The surface this binder covers is a patch of strands, helices and connecting loops on a dinitrogenase iron-molybdenum cofactor biosynthesis domain-containing protein. Our binder is a nanobody, and we number residues sequentially along each chain, with no antibody scheme. Every structure and binding effect here is computed, and none is measured.

Here is the target: MAKKIIIPVENQNGLEAKLAGHFGRAPYFAVIEMEENGELVSLKTVANFDEHFGGRGHAHDNILSEKPDIIIVYGMGPRGLASMAEAGVLVLKAQGNTVQEVLAAFRENKLEVIAEGCDHGHHCH

And here is the starting nanobody: QVQLVESGGALVQPGGSLRLSCAASGFTVSRAYMRWYRQAPGKEREWVAGMNIVTGSPSYEDSVKGRFTISRDDARNTVYLQMNSLKPEDTAVYYCNVAGARSYWGQGTQVTVSS

Folding the sequences together gives this model.
């Protein structure tokens, strides 16, 4: 069963796209489907037109309409984390500079969870 | 209700083996980000092993590679940690963890490796 992974990116360079520093202000999102054997069965890039309007909630709504299982970012603010928690979306802290590097770290289970109400890295209470 | 219950901790001699179990309820382990952590006295809790949420592939902290094996039994909804070639520095409380929007932890099981 494939899982859908979303990564905010600066451009449309597929696996070589550089990660954006902020989820809500990213110009694009990489939308990735990964099978249980680790193969990518889909990689597409969608524009974040919410970045152009300055409206909050539109980027989150558009991304949640993609029904992701996992979002991988350098960081996310408390309201974004609350939205992902309500939607059942796992948020992981990115390691690496490109989609390819981040997915490699993901496959090796090197990425830490970012969770609402937990600021101490490896555990939540 | 999400619940994790570890078992199998014991006193063992150096070089011995032990299998820890983490029985889960309230969710399906095959669809979750399951991990093992440990905490030695006076030290911070450290990651030991995990299973990739998409592929199920195991990964390990460097000091346990080749000695520890994480696995799961989907029929029993249980995750295991097989620990071989145990050393005194493996002495710790071992915790099962499921990652998600909230992290959940078991209460831990004590492993003591001493002669």
């Amino acid at each position: 069963m494939a899982k859908k992974i979303i990564i905010p990116v600066e451009n449309q360079n597929g696996l070589e796209a550089k990660l954006a520093g902020h989820f809500g202000r990213a110009p694009y999102f990489a939308v990735i489907e990964m099978e249980e054997n680790g193969e990518l069965v889909s990689l597409k890039t969608v524009a974040n037109f919410d970045e152009h309007f300055g409206g909050r909630g539109h980027a989150h709504d558009n991304i949640l309409s993609e029904k992701p299982d996992i979002i991988i970012v350098y960081g996310m603010g408390p309201r974004g984390l609350a939205s992902m928690a309500e939607a059942g979306v796992l948020v992981l802290k990115a390691q690496g500079n490109t989609v390819q590097e981040v997915l490699a770290a993901f496959r090796e289970n090197k990425l830490e969870v970012i969770a609402e109400g937990c600021d101490h890295g490896h555990h939540c209470h | 209700q999400v619940q994790l219950v570890e078992s199998g901790g014991a006193l063992v001699q150096p070089g011995g083996s032990l299998r820890l179990s983490c029985a889960a309820s309230g969710f399906t382990v095959s669809r979750a980000y399951m991990r093992w952590y440990r905490q030695a006295p006076g030290k911070e809790r450290e990651w030991v092993a995990g299973m990739n949420i998409v592929t199920g592939s195991p990964s390990y902290e460097d000091s346990v590679k080749g000695r520890f094996t994480i696995s799961r039994d989907d029929a029993r909804n249980t995750v295991y940690l097989q620990m071989n070639s145990l050393k005194p520095e493996d002495t710790a409380v071992y915790y099962c963890n499921v990652a998600g929007a909230r992290s959940y932890w078991g209460q831990g099981t004590q492993v003591t490796v001493s002669s």

At the outset, the binder's CDR2 loop does much of the touching. Its Gly50, Asn52 and Ser59 hydrogen-bond to the target's Asn109, while its Ile53 and Val54 rest on the target's Phe106. From CDR1, Tyr33 lies against the target's Leu90 and Val113, and from CDR3, Ala99 and Ala101 meet the target's Val113 and Ala85.

We begin by modifying the binder through Arg31→Gly in CDR1 and Ala101→Gly in CDR3, and its predicted affinity rises. Arg31 only grazes the target's Lys3, whereas Gly31 hydrogen-bonds to it through the backbone. Removing a positive charge beside a lysine may help. Gly101 trades alanine's packing on the target's Ala85 for light contact along Met84, Ala85 and Gly88 to Leu90, and the binder's Ala99 loses its packing on Val113. We cannot divide the credit, and both glycines go forward in the best design so far.

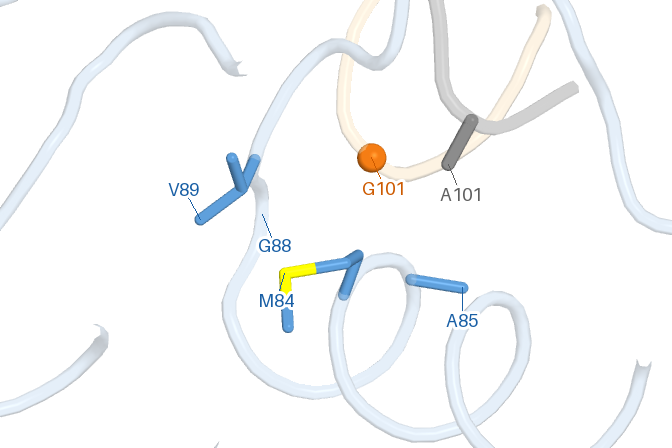
Ala101→Gly beside the target's Met84, Ala85, Gly88 and Val89, with the old side chain gray, the new one orange and target residues blue. Each close-up shows one of several predicted models, with close polar atoms joined by dashes; some don't hold up in repeat predictions, and the text doesn't count them.

With Gly50→Tyr in CDR2 and Gly100→Arg in CDR3, the interaction is predicted to be disfavoured. Both glycines make only faint contact. Tyr50 now presses on the target's Asn109 and hydrogen-bonds to its backbone, and Arg100 lies against the target's Gly88. But the pose shifts, and although CDR3 gains bonds to the target's Val89 and Glu116, Gly31 loses its bond to Lys3. The added bulk may be displacing the binder, and we keep neither replacement.

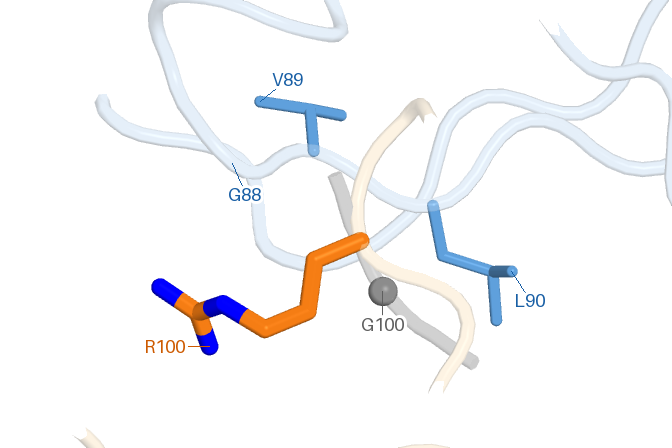
Gly100→Arg with the target's Gly88, Val89 and Leu90.

Carrying Ile53→Tyr and Ser57→Gly, both in CDR2, the binder is expected to bind far worse than the best design so far. Ile53 normally sits on the target's hydrophobic Ile70 and Phe106, and Ser57 makes a backbone hydrogen bond to Asn109. The mutant has no reliable placement, so we can only infer that tyrosine is too large or that glycine loosens the loop.

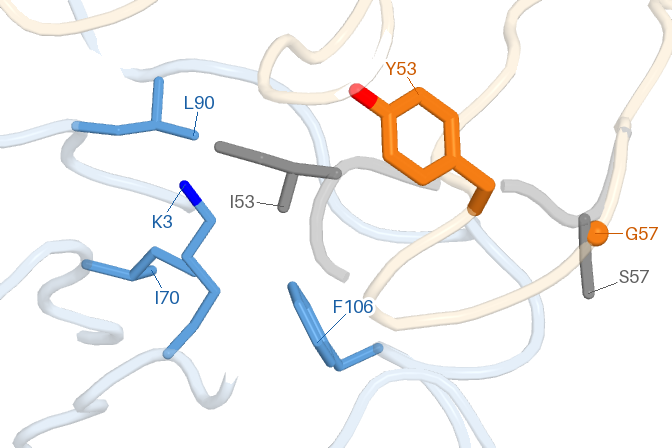
Ile53→Tyr and Ser57→Gly laid onto the earlier pose, with the target's Lys3, Ile70, Leu90 and Phe106.

For the mutant with Val54→Ser and Ser59→Leu, computed affinity drops sharply, and the binding position becomes uncertain. Val54 nestles among the target's Lys3, Met34 and Phe106, a largely greasy setting that probably suits serine poorly. Ser59 hydrogen-bonds to the target's Asn109, which a leucine side chain cannot do. Either change could account for the loss.

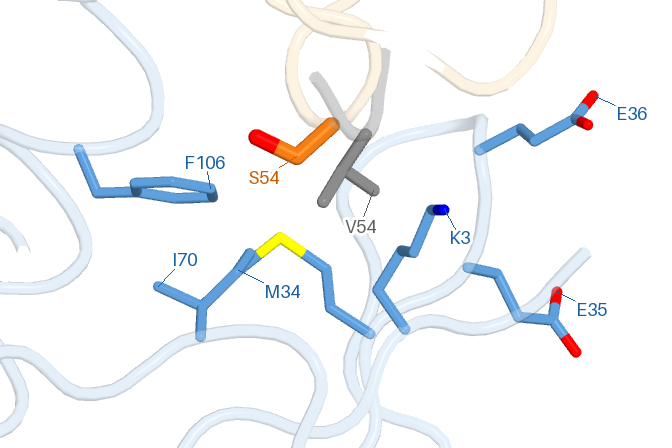
Val54→Ser laid onto the earlier pose, among the target's Lys3, Met34, Glu36, Ile70 and Phe106.

Next we modify the binder through Tyr33→Trp and Gly101→Ala, and predicted affinity falls steeply. No convincing complex forms. Tryptophan may overfill the space where Tyr33 meets the target's Leu90 and Val113. Alanine restores a methyl group near the target's Ala85, but the starting design accommodates that, which makes the larger ring the likelier suspect.

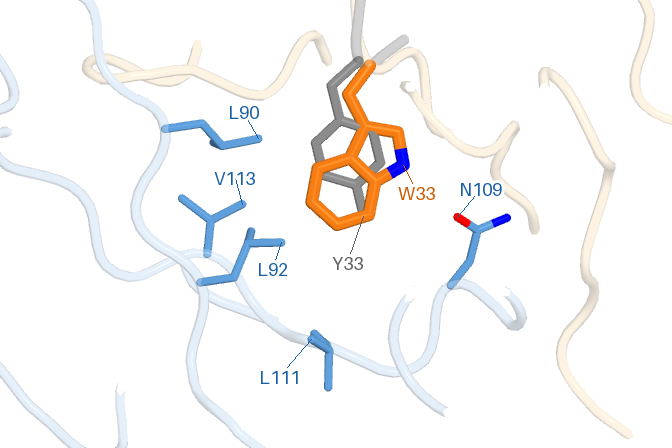
Tyr33→Trp with the target's Leu90, Leu92, Asn109, Leu111 and Val113.

Under Arg35→Val in CDR1 and Gly101→Asn, the modelled interaction is strongly disfavoured, again without a trustworthy pose. Arg35 merely brushes the target's Val113, so its contacts explain little. Gly101 lies close along the target's stretch from Met84 to Leu90, where asparagine may lack room.

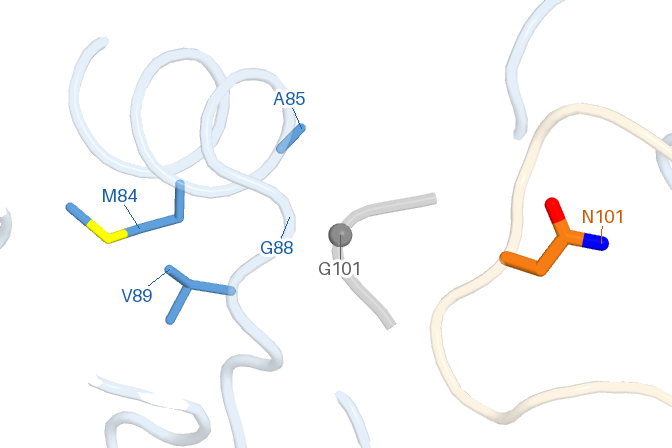
Gly101→Asn laid onto the earlier pose, beside the target's Met84, Ala85, Gly88 and Val89.

With Gly50→Ser and Ala99→Trp, the binder is predicted to bind worse than the best design so far. Ser50 skims the target's Asn109 just as glycine does. Trp99 rests firmly on the target's Leu90, where alanine only brushes Leu90 and Val113. That looks like a sensible hydrophobic pairing, so the contacts leave this decline unexplained.

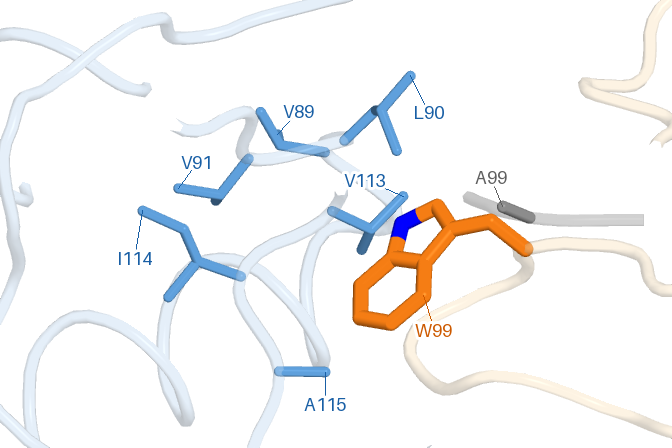
Ala99→Trp with the target's Val89, Leu90, Val91 and Val113 to Ala115.

The mutant carrying Arg35→Met and Ser59→Tyr shows a large decrease in computed affinity, and it cannot be placed with confidence. Methionine removes the charge from a residue that hardly reaches the target's Val113. Tyrosine keeps a hydroxyl, but carries it much farther out than Ser59, probably too far to preserve the bond to the target's Asn109.

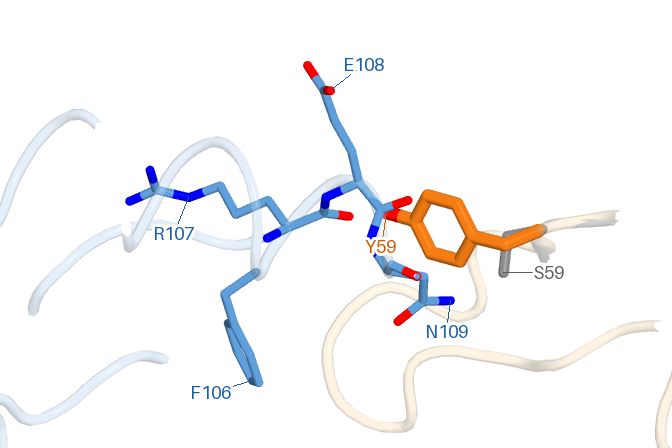
Ser59→Tyr laid onto the earlier pose, beside the target's Phe106, Arg107, Glu108 and Asn109.

Now the binder is modified through Ile53→Pro and Gly100→Thr, and its predicted affinity rises. Pro53 keeps isoleucine's contact with the target's Phe106 and exchanges Ile70 for Leu90. Thr100 turns a glancing contact into a backbone-to-backbone hydrogen bond with the target's Val89. Elsewhere, the binder's Tyr33 reaches Leu92, its Ala99 regains Val113, and its Arg102 bonds to the backbone of Ala85. Both new residues restrict backbone motion, which may steady their loops, and the pair joins the best design so far.

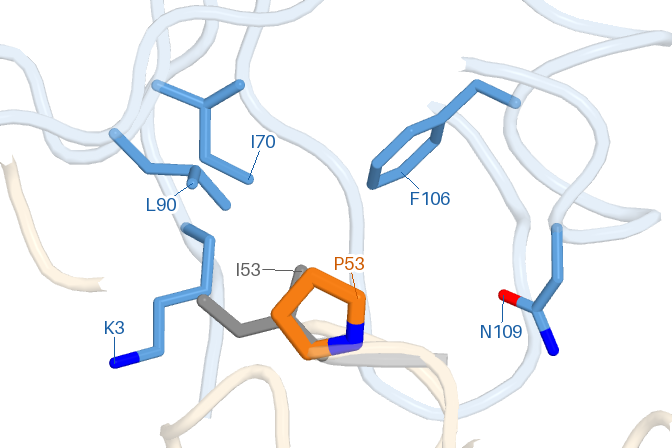
Ile53→Pro with the target's Lys3, Ile70, Leu90, Phe106 and Asn109.

Under Gly50→Tyr with Arg102→Tyr, the interaction is predicted to be heavily disfavoured, and no dependable pose emerges. Tyrosine at 50 again puts a ring where glycine just clears the target's Asn109. In CDR3, Arg102 both leans on the target's Ala85 and bonds to its backbone, a pairing a rigid ring may not reproduce.

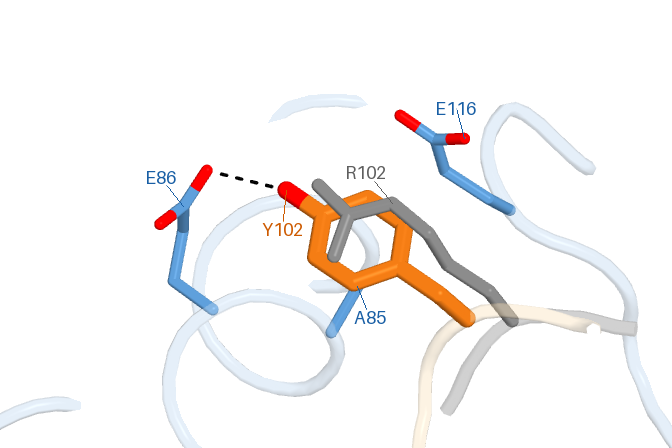
Arg102→Tyr with the target's Ala85, Glu86 and Glu116.

Carrying Gly101→Thr and Arg102→Val, the binder is expected to bind much worse than the best design so far. Thr101 presses on the target's Ala85 and Gly88, which glycine only skims. Val102 moves to the target's Ala115, giving up arginine's bond to Ala85, and Thr100 loses its bond to Val89. The binder's Tyr33 gains hydrogen bonds and its Arg35 gains a salt bridge to Glu112, but these apparently cannot offset a disturbed CDR3.

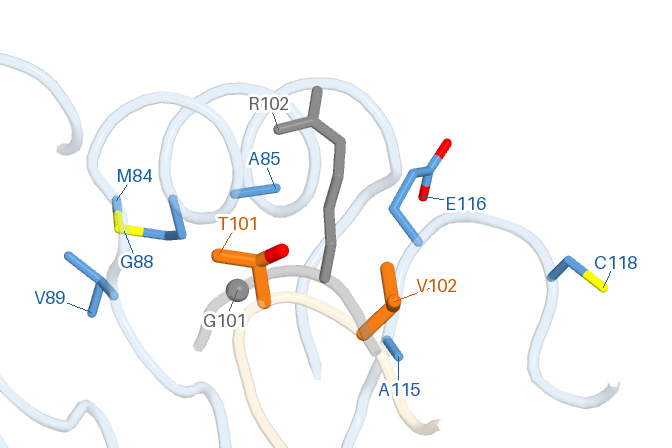
Gly101→Thr and Arg102→Val with the target's Met84, Ala85, Gly88, Val89, Ala115 and Glu116.

With Gly31→Glu and Thr55→Tyr, computed affinity decreases greatly, and the pose is left in doubt. Glutamate might seem a good partner for the target's Lys3, which Gly31 now barely reaches, but the target's acidic Asp69 is also in that neighbourhood. In CDR2, tyrosine may crowd the target's loop where Thr55 rests on Glu36.

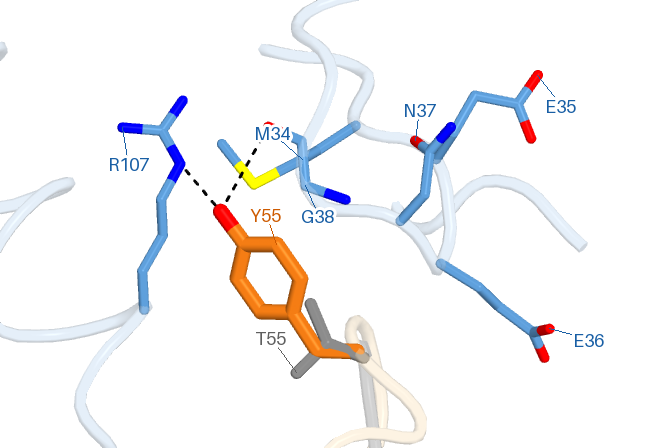
Thr55→Tyr with the target's Met34, Glu35, Glu36, Asn37, Gly38 and Arg107.

When we modify the binder through Arg35→Gly and Ser57→Gly, predicted affinity falls a long way. Position 35 no longer holds any steady contact, and position 57 loses its backbone bond to the target's Asn109. The binder's Gly50 gains a bond to Asn109 and its Pro53 picks up Ile70, but Asn52 loses a bond to Asn109, Tyr33 leaves Leu92, and Arg102 loses its bond to Ala85. Such scattered losses suggest that these side chains help hold the binding surface in shape.

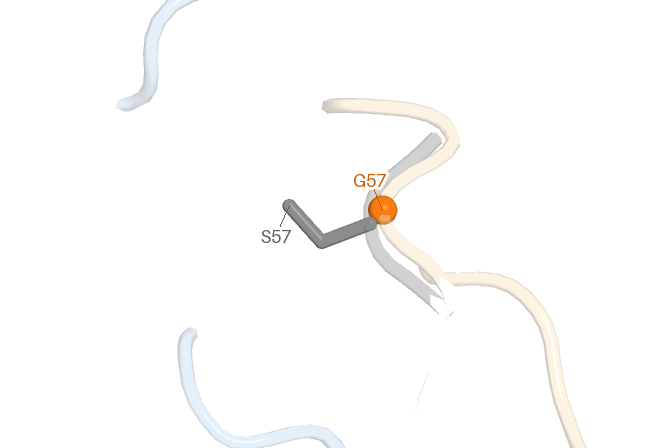
Ser57→Gly, with no target residue close enough to be drawn.

Under Tyr33→Val and Arg35→Phe, the modelled interaction is greatly disfavoured, with no credible placement. Valine shortens the side chain that spans the target's Leu90, Leu92 and Val113, and phenylalanine puts an uncharged ring near Val113. Every mutant so far that removes Arg35 fares badly, though each also carries a second replacement.

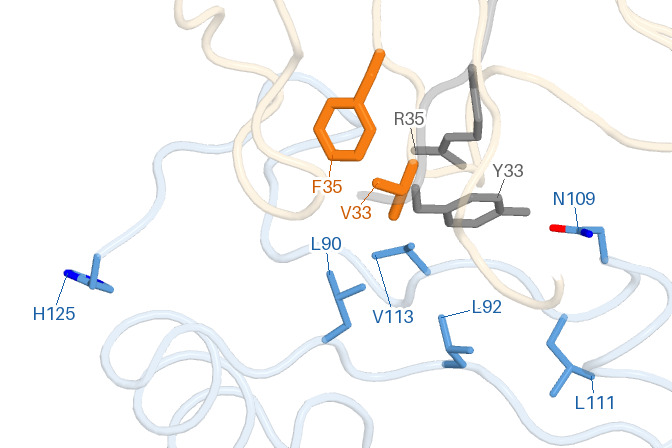
Tyr33→Val and Arg35→Phe with the target's Leu90, Leu92, Asn109, Leu111 and Val113.

Carrying Pro53→Trp and Ala99→Tyr, the binder is predicted to bind far worse than the best design so far, and it finds no settled position. Large rings replace the compact residues touching the target's Leu90, Phe106 and Val113. Together with the earlier aromatics at these positions, this suggests that hydrophobic character has to come in a modest size.

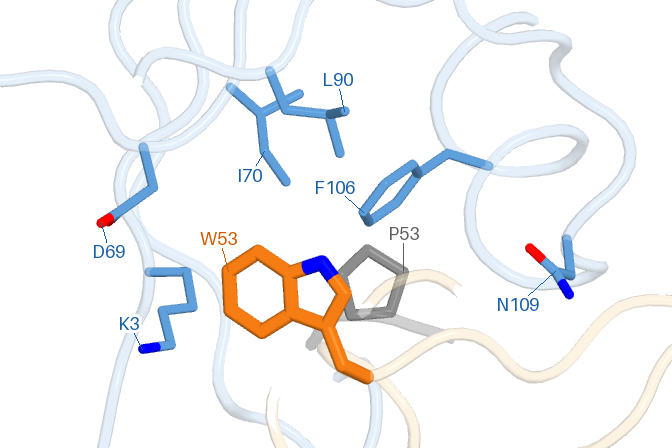
Pro53→Trp with the target's Lys3, Asp69, Ile70, Leu90, Phe106 and Asn109.

For the mutant with Gly31→Arg and Thr100→Phe, expected affinity is much reduced. Arg31 forms a salt bridge with the target's Asp69, where glycine only grazes Lys3. Phe100 lies on the target's Gly88 and Val89 in place of threonine's backbone bond, and Arg102 loses its bond to Ala85. As with arginine at 100, bulk may be unseating CDR3.

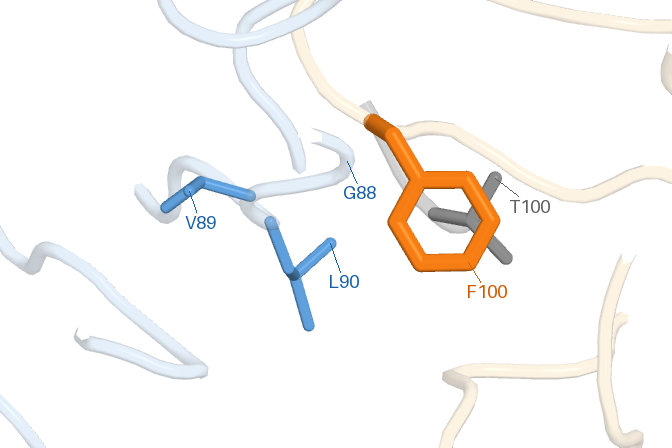
Thr100→Phe with the target's Gly88, Val89 and Leu90.

We modify the binder through Tyr33→Asn and Met34→Ile, both in CDR1, and its predicted affinity rises. Asn33 keeps the target's Leu90 but gives up Leu92 and Val113, and position 34 has no steady target contact before or after. The binder's Arg35 now bonds to the backbones of Asn109 and Leu111 and forms a salt bridge with Glu112, perhaps using room the tyrosine leaves. Valine at 33 is also small, but that mutant lacks the arginine. Asn52 loses its packing on Asn109, and Thr100 and Arg102 lose their bonds to the target's backbone, yet the pair is carried forward.

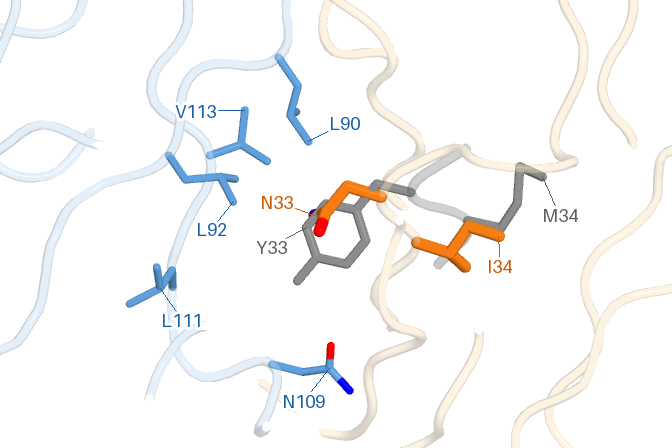
Tyr33→Asn with the target's Leu90, Leu92, Asn109, Leu111 and Val113.

That gives us the best design overall, with Arg31→Gly, Tyr33→Asn, Met34→Ile, Ile53→Pro, Gly100→Thr and Ala101→Gly. It is predicted to bind far better than the start, with a confidently modelled interface.

Its sequence is: QVQLVESGGALVQPGGSLRLSCAASGFTVSGANIRWYRQAPGKEREWVAGMNPVTGSPSYEDSVKGRFTISRDDARNTVYLQMNSLKPEDTAVYYCNVATGRSYWGQGTQVTVSS

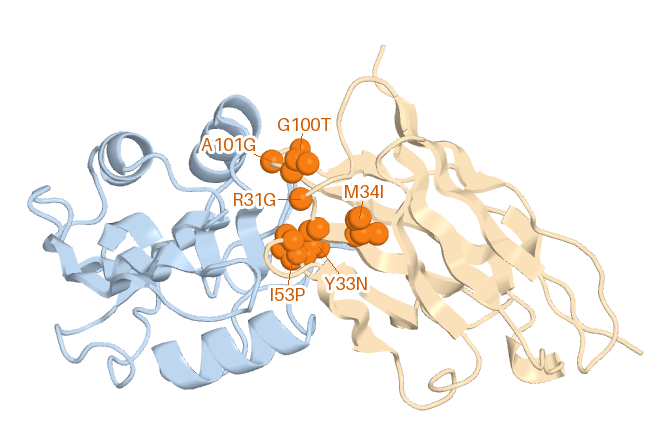
The whole final complex, with the target pale blue, the binder pale orange and side chains that differ from the start as orange spheres.

So what does this target want? Since replacements always come in pairs, single preferences remain inferences. The predictions favour small or polar residues around the target's Asn109, supplied by the binder's Gly50, Asn52, Ser57 and Ser59. They favour compact hydrophobic residues, Pro53 and Val54, on the target's Phe106 and neighbouring Leu90 and Met34, with Thr55 against Glu36. They favour Arg35 reaching the target's Glu112 and nearby backbone, with a modest Asn33 on Leu90 and the framework's Tyr37 also bonding to Glu112.

At the edges, the predictions favour Gly31 by the target's Lys3, and a slim run of Ala99, Thr100 and Gly101, followed by Arg102 on the target's Ala85. They argue against removing Arg35, disturbing the CDR2 serines, or adding bulk, especially aromatic rings, even where it creates new contacts.